User: The target is a bacterial small, acid-soluble spore protein of the alpha/beta type.

Target sequence: MAKKKEEKIDLNNIPEEEKVKYEIAEELGLLDKVLDSGWKSLSAKETGRIGGLMTKRKRENERKKNA

Starting binder: SNELEKELREPFIEWLKENGGTLSPDEAEKILKDFVKAVENIGVINEEAFQAYVEEYDEPEEIRAVLKLWELYLKAQQ

Computed backbone of the complex, before any changes:
């Protein structure tokens, strides 16, 4: 397997929709783990919390647009 | 194509007729879509992940809806 797809995540080139996921991971202290080992390295609890906070952050952002 | 969303939609909408309280159709649609994305895109696929997921909802009617979706998801996995 000579081809290696390097997981070089450039936080400045992340699509807007995905930025919230990485911001949440950073706030939870999980960003280094994600960058080193990928999203699948997270525990079930970590995964669920990110999913829930993404939903919550999306609602907060929509309120700001409509306020 | 989102086969999970399609599978959950009908029983969820049916449940909402008697249990949705003041949730609007638009709010229910968002809850359904957000839950499906959490399962498929984030990986909320077991009880521990789900418990952490649902803790971020604050409104009782939303929490009940998310709990129902989890029940329906588990039945779909059988």
């Amino acid at each position: 397997m000579a081809k290696k797809k390097e997981e070089k995540i450039d936080l400045n080139n992340i699509p807007e929709e995905e930025k919230v996921k990485y911001e949440i991971a950073e706030e939870l202290g999980l960003l280094d783990k994600v960058l080193d080992s990928g999203w699948k390295s997270l525990s079930a609890k970590e995964t669920g919390r990110i999913g829930g906070l993404m939903t919550k952050r999306k609602r907060e952002n929509e309120r700001k647009k409509n306020a | 194509s989102n086969e999970l969303e399609k599978e959950l939609r009908e029983p969820f909408i049916e449940w909402l007729k008697e249990n949705g309280g003041t949730l609007s159709p638009d709010e229910a649609e968002k809850i359904l879509k957000d839950f499906v994305k959490a399962v498929e895109n984030i990986g909320v696929i077991n009880e521990e992940a789900f418990q952490a997921y649902v803790e971020e909802y604050d409104e009782p009617e939303e929490i009940r809806a998310v709990l129902k979706l989890w029940e329906l998801y588990l039945k779909a996995q059988q």

Reply: Every structure and binding outcome here is a computed prediction, with nothing measured.

User: The first trial makes the binder mutations D34→Q and I42→L, both in helix 2. D34 touches target T55 and forms a salt bridge with K58, while I42 lies against target T47, G51 and M54. What happens?

Reply: Predicted binding is weaker, so the starting binder stays. No reliable bound arrangement emerges. Losing the charge pair or reshaping the hydrophobic contact could each be responsible.

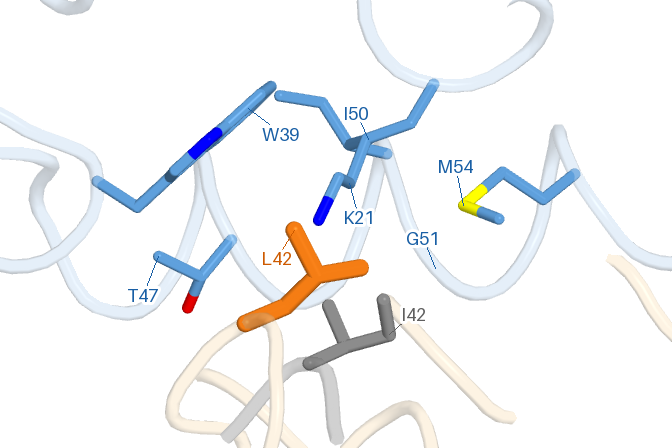
Binder I42→L, with the old side chain gray, the new one orange, and target residues including T47, G51 and M54 blue. Throughout, dashed lines are the polar contacts of just the one model drawn; only those that persist from model to model count as bonds in the text.

User: What about E27→D? Binder E27, in helix 2, has no consistent contact with the target.

Reply: It ranks about the same and is not kept. D27 only grazes target R59, probably too lightly to matter.

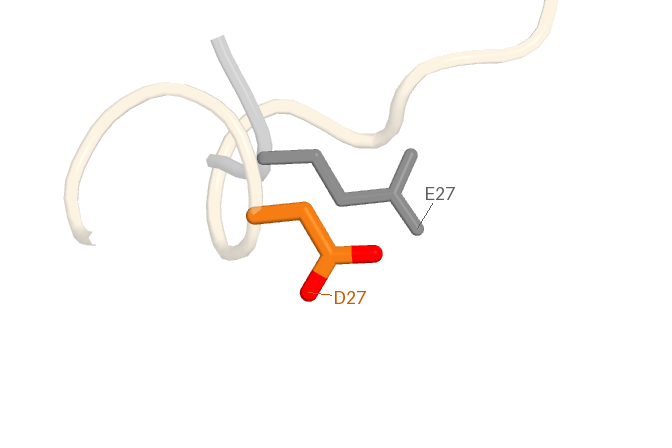
Binder E27→D, with no target residue near enough to draw.

User: In helix 3, binder A49 rests on target A44. What does A49→R do?

Reply: It is predicted to impair binding severely and is dropped. The binder's placement becomes uncertain, perhaps because arginine cannot fit where a methyl group sits.

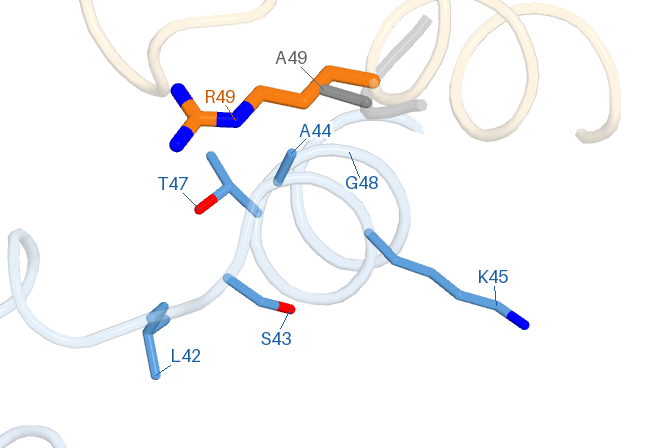
Binder A49→R near target A44, K45, T47 and G48.

User: And A52→L? Binder A52, also in helix 3, touches target K45 and G48.

Reply: This ranks far worse and is discarded, with no dependable complex predicted. Target G48 has no side chain, so the helices can approach closely, probably leaving too little room for leucine.

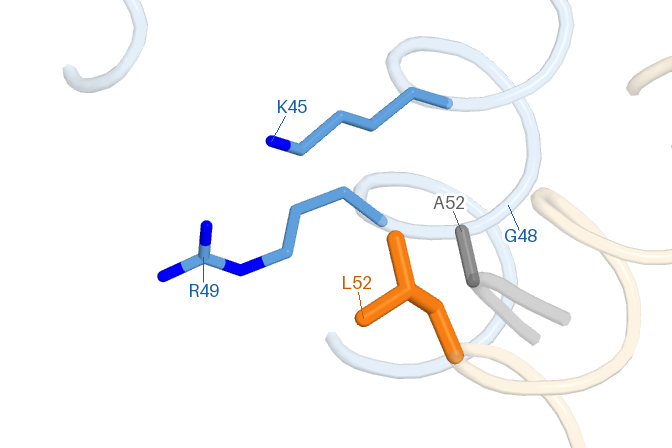
Binder A52→L beside target K45, G48 and R49.

User: Suppose A52→L comes with D34→Q, altering the contacts with target K45 and G48 and with T55 and K58.

Reply: Predicted binding is again much weaker than at the start, with no clear docking, and neither mutation is kept. Leucine alone suffices for a large loss, so this says little about glutamine.

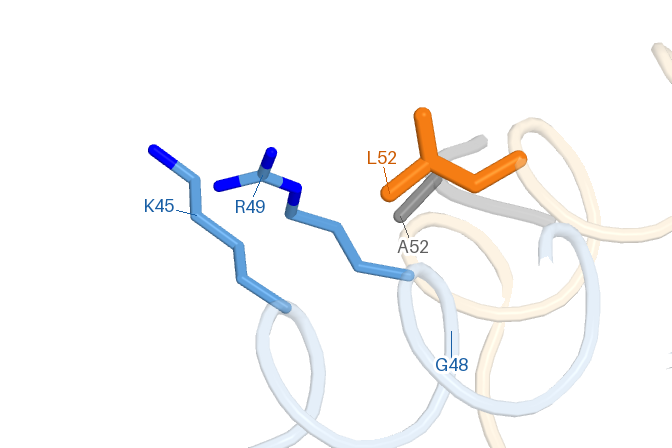
Binder A52→L facing target K45, G48 and R49.

User: Next come A52→G and D58→Y. Binder A52 sits on target K45 and G48, and loop residue D58 just brushes target K56.

Reply: The pair is predicted to diminish binding greatly and is set aside. No convincing interface forms. Glycine may remove useful packing and loosen the helix, though the tyrosine could also be at fault.

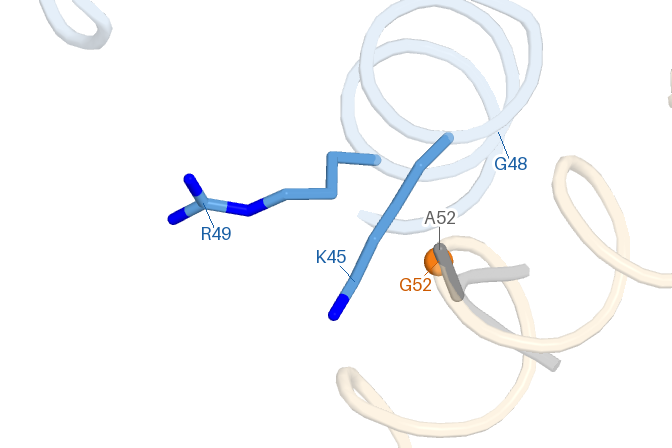
Binder A52→G with target K45, G48 and R49.

User: How about D34→P with E56→Q? Binder D34 meets target T55 and K58, and E56, in helix 3, lies on target G52 and L53.

Reply: The design ranks far worse and is dropped. Its bound position is unresolved. Proline may disrupt helix 2, and glutamine removes a negative charge facing a basic surface, but their effects cannot be separated.

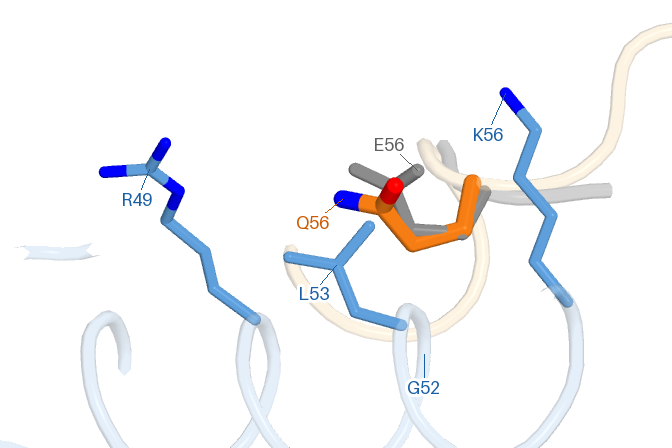
Binder E56→Q near target R49, G52, L53 and K56.

User: What of E48→K with E56→D? In binder helix 3, E48 touches target A44 and K45, and E56 touches target G52 and L53.

Reply: Much weaker binding is predicted, so neither stays. The model gives no trustworthy contacts. The lysine may repel target K45, and aspartate may be too short to replace glutamate.

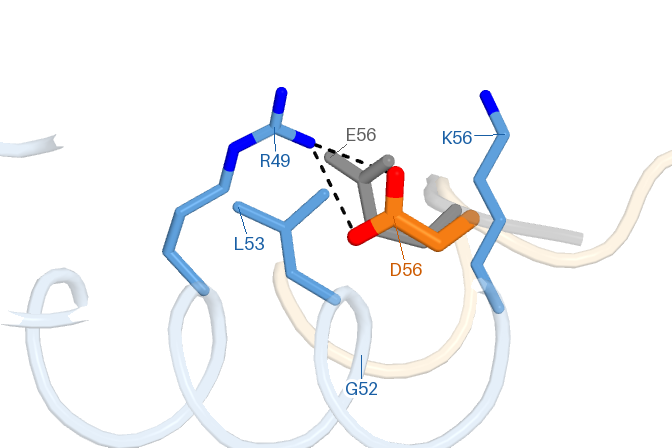
Binder E56→D near target R49, G52, L53 and K56.

User: Now E48→K joins I42→F. Binder E48 lies by target A44 and K45, and I42 covers target T47, G51 and M54.

Reply: Together they are predicted to impair binding sharply, leaving the start as the best design so far. The binder finds no definite placement, possibly because of crowding by the ring, charge repulsion, or both.

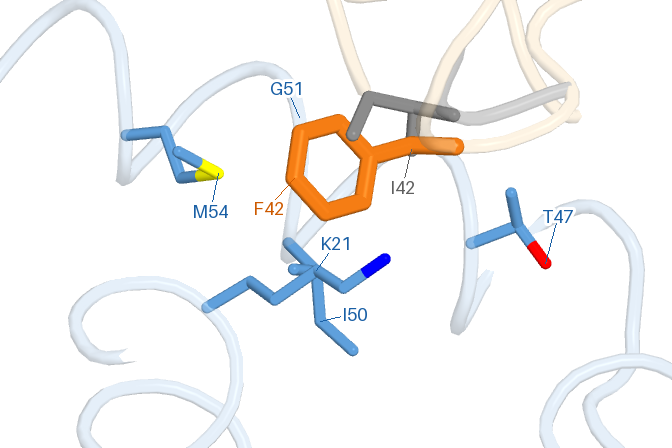
Binder I42→F among target K21, T47, I50, G51 and M54.

User: What about D34→L with Y57→L? Binder D34 pairs with target K58, and both it and loop residue Y57 touch target T55.

Reply: This is predicted to boost binding greatly and becomes the best design so far. L34 lies against target T55, K58 and R59, while L57 still touches T55. Binder E27 gains a salt bridge to target R59, binder I31 also meets that arginine, and binder K30 nestles against target E62. Leucine plausibly suits the hydrocarbon stems of lysine and arginine, though neither mutation can be credited alone.

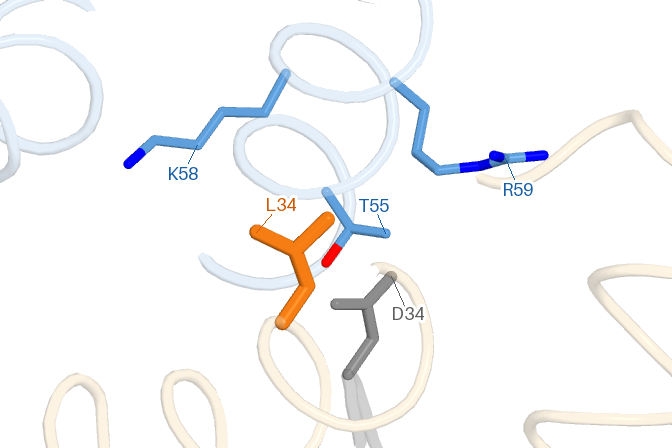
Binder D34→L beside target T55, K58 and R59.

User: With both leucines carried forward, what does A52→T do where alanine meets target K45 and G48?

Reply: It ranks worse, so alanine stays. T52 retains those contacts and reaches target R49, but binder L34 loses target R59 and binder Y53 loses packing against target T55. The branched side chain may nudge the helices out of alignment.

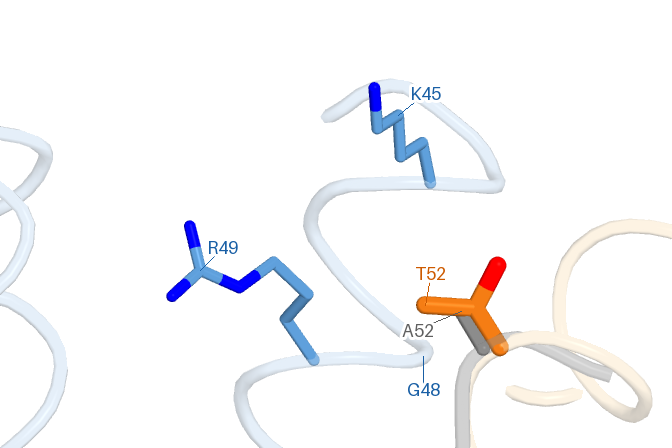
Binder A52→T against target K45, G48 and R49.

User: Next are N41→Y and A52→D. Binder N41, in helix 2, hydrogen-bonds to target K21, and A52 contacts target K45 and G48.

Reply: Predicted binding is far weaker, and both are discarded. No reliable complex emerges. Burying a carboxylate in a tight space may be costly, as may losing the hydrogen bond.

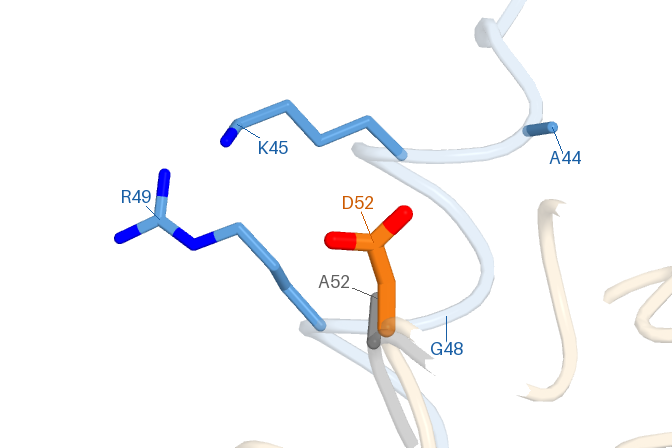
Binder A52→D near target A44, K45, G48 and R49.

User: And L34→E with E56→F? Binder L34 touches target T55, K58 and R59. Binder E56 now forms a salt bridge with target R49 as well as touching G52 and L53.

Reply: The pair is predicted to diminish binding and is not kept. F56 has the same neighbours but no salt bridge, and E34 no longer reaches target R59. Binder N41 also loses its hydrogen bond. Either mutation could account for the decline.

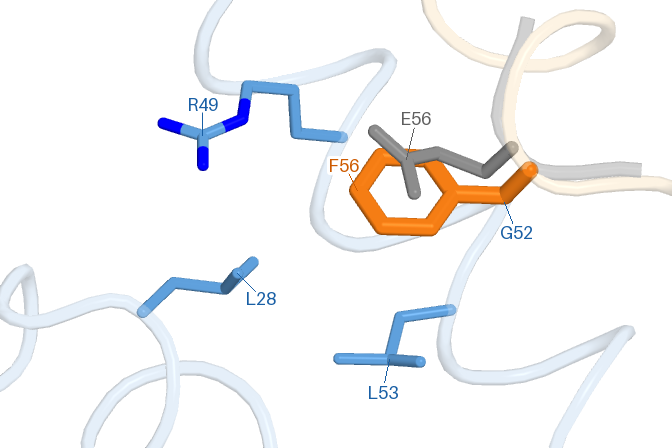
Binder E56→F with target L28, R49, G52 and L53.

User: Binder K30, in helix 2, leans on target E62. What does K30→R change?

Reply: Predicted binding is essentially unchanged, and lysine stays. R30 touches the same glutamate while a few contacts shift elsewhere, suggesting that either basic residue serves.

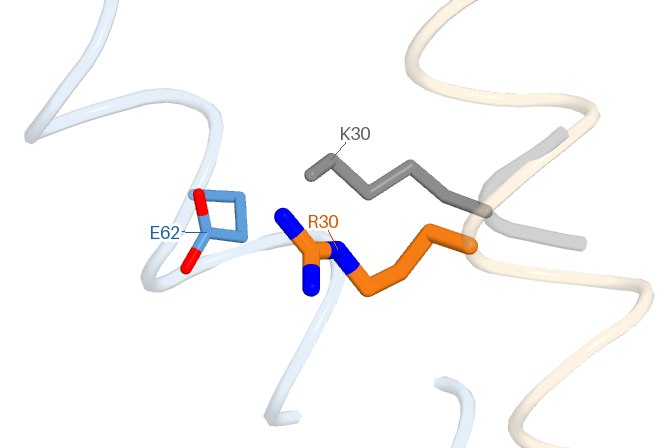
Binder K30→R beside target E62.

User: What about E56→N alone, where the glutamate pairs with target R49 and touches G52 and L53?

Reply: Weaker binding is predicted, so glutamate remains. N56 touches all three residues but cannot form the salt bridge, which suggests that the charge matters.

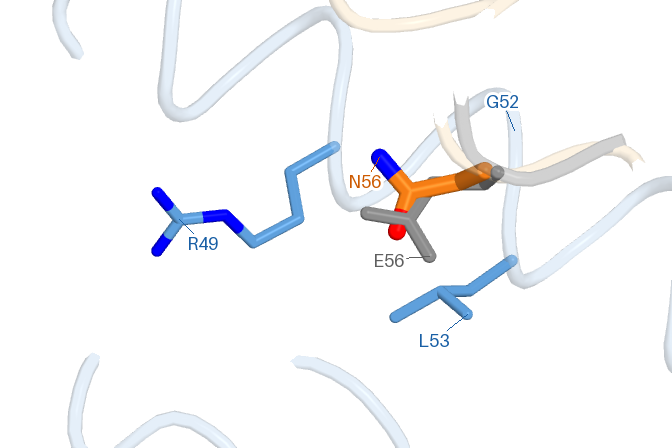
Binder E56→N near target R49, G52 and L53.

User: Consider A52→Y with Y53→E in helix 3. Binder A52 meets target K45 and G48, while Y53 spans target G48, G51 and G52 and hydrogen-bonds to T55.

Reply: This ranks far worse and is dropped, with no well-defined interface. Tyrosine probably overfills position 52, and glutamate may be a poor substitute for a ring lying over glycines.

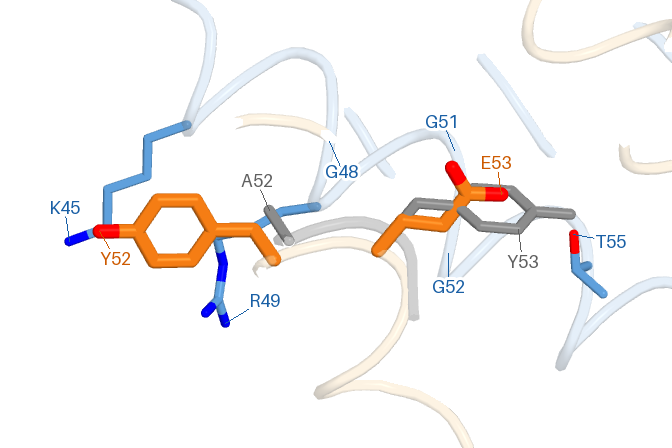
Binder Y53→E and A52→Y with target K45, G48, G51, G52 and T55.

User: What if K30→A trims the binder side chain touching target E62?

Reply: It ranks about level and is not adopted. A30 has no lasting target contact, while binder K37 gains a salt bridge to target E18 amid other shifts. The lost contact seems dispensable, or readily offset.

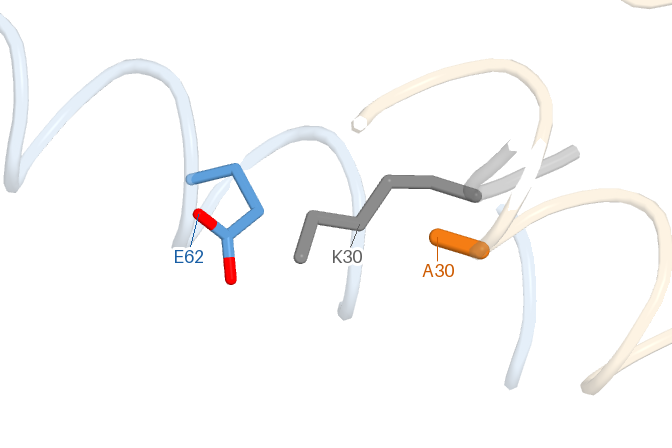
Binder K30→A near target E62.

User: And K37→Y? Binder K37, in helix 2, touches target M54 and sits near the like-charged K58.

Reply: Predicted binding hardly changes, so lysine stays. Y37 retains target M54 and hydrogen-bonds to K21, but binder N41 loses its own bond to that lysine and some packing disappears elsewhere. The gains and losses may cancel.

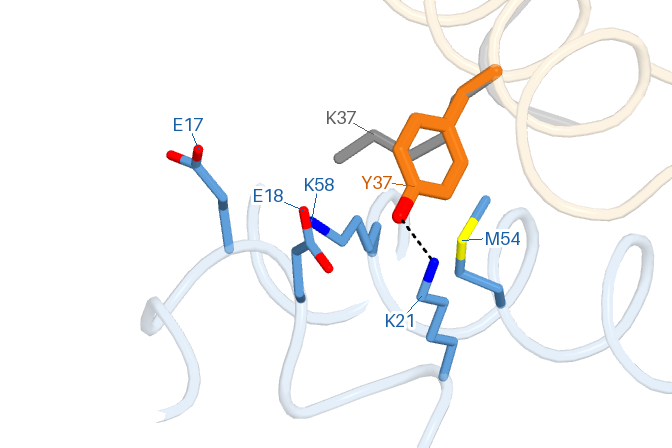
Binder K37→Y among target E18, K21, M54 and K58.

User: What does E27→D do now that binder E27 forms a salt bridge with target R59?

Reply: It is predicted to improve binding and is kept. D27 preserves the salt bridge and also presses against target R59, although binder I31 loses contact with that arginine. Binder L57 additionally reaches target K56. The same mutation makes no real difference in the starting binder, so the shorter acid may help only once the leucine pair has brought its partner within reach.

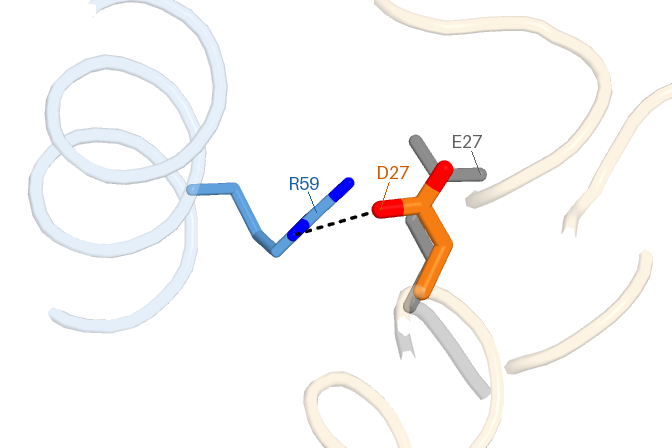
Binder E27→D beside target R59.

User: Which design is best overall?

Reply: The one carrying E27→D, D34→L and Y57→L, which ranks far better than the start and has a confidently predicted interface: SNELEKELREPFIEWLKENGGTLSPDDAEKILKLFVKAVENIGVINEEAFQAYVEELDEPEEIRAVLKLWELYLKAQQ

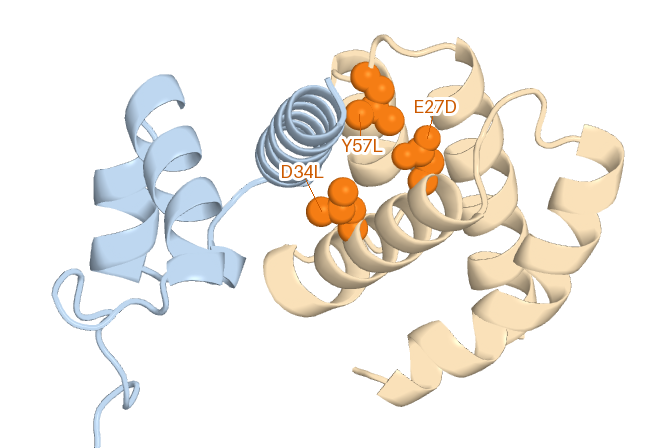
The whole final complex, with the target pale blue, the binder pale orange, and side chains that differ from the start as orange spheres.

User: What does this target want from a binder?

Reply: The predictions favor a close fit against the target helix bearing G48, G51 and G52. That means small alanines at binder positions 49 and 52. An aromatic Y53 over the glycines and a hydrophobic I42 by target M54 also appear suitable, though neither is changed alone. Leucines at binder positions 34 and 57 are favored as a pair around target T55.

Around that core, the predictions favor acids facing the target's arginines: binder D27 with target R59, and binder E56 with target R49. In the final model, binder E59 and E62 add salt bridges to target R63. Binder positions 30 and 37 tolerate the replacements tried.

Avoid arginine at binder position 49, larger side chains at 52, and loss of the charge at 56. Paired mutations also argue, less firmly, against proline at 34, lysine at 48 and glycine at 52.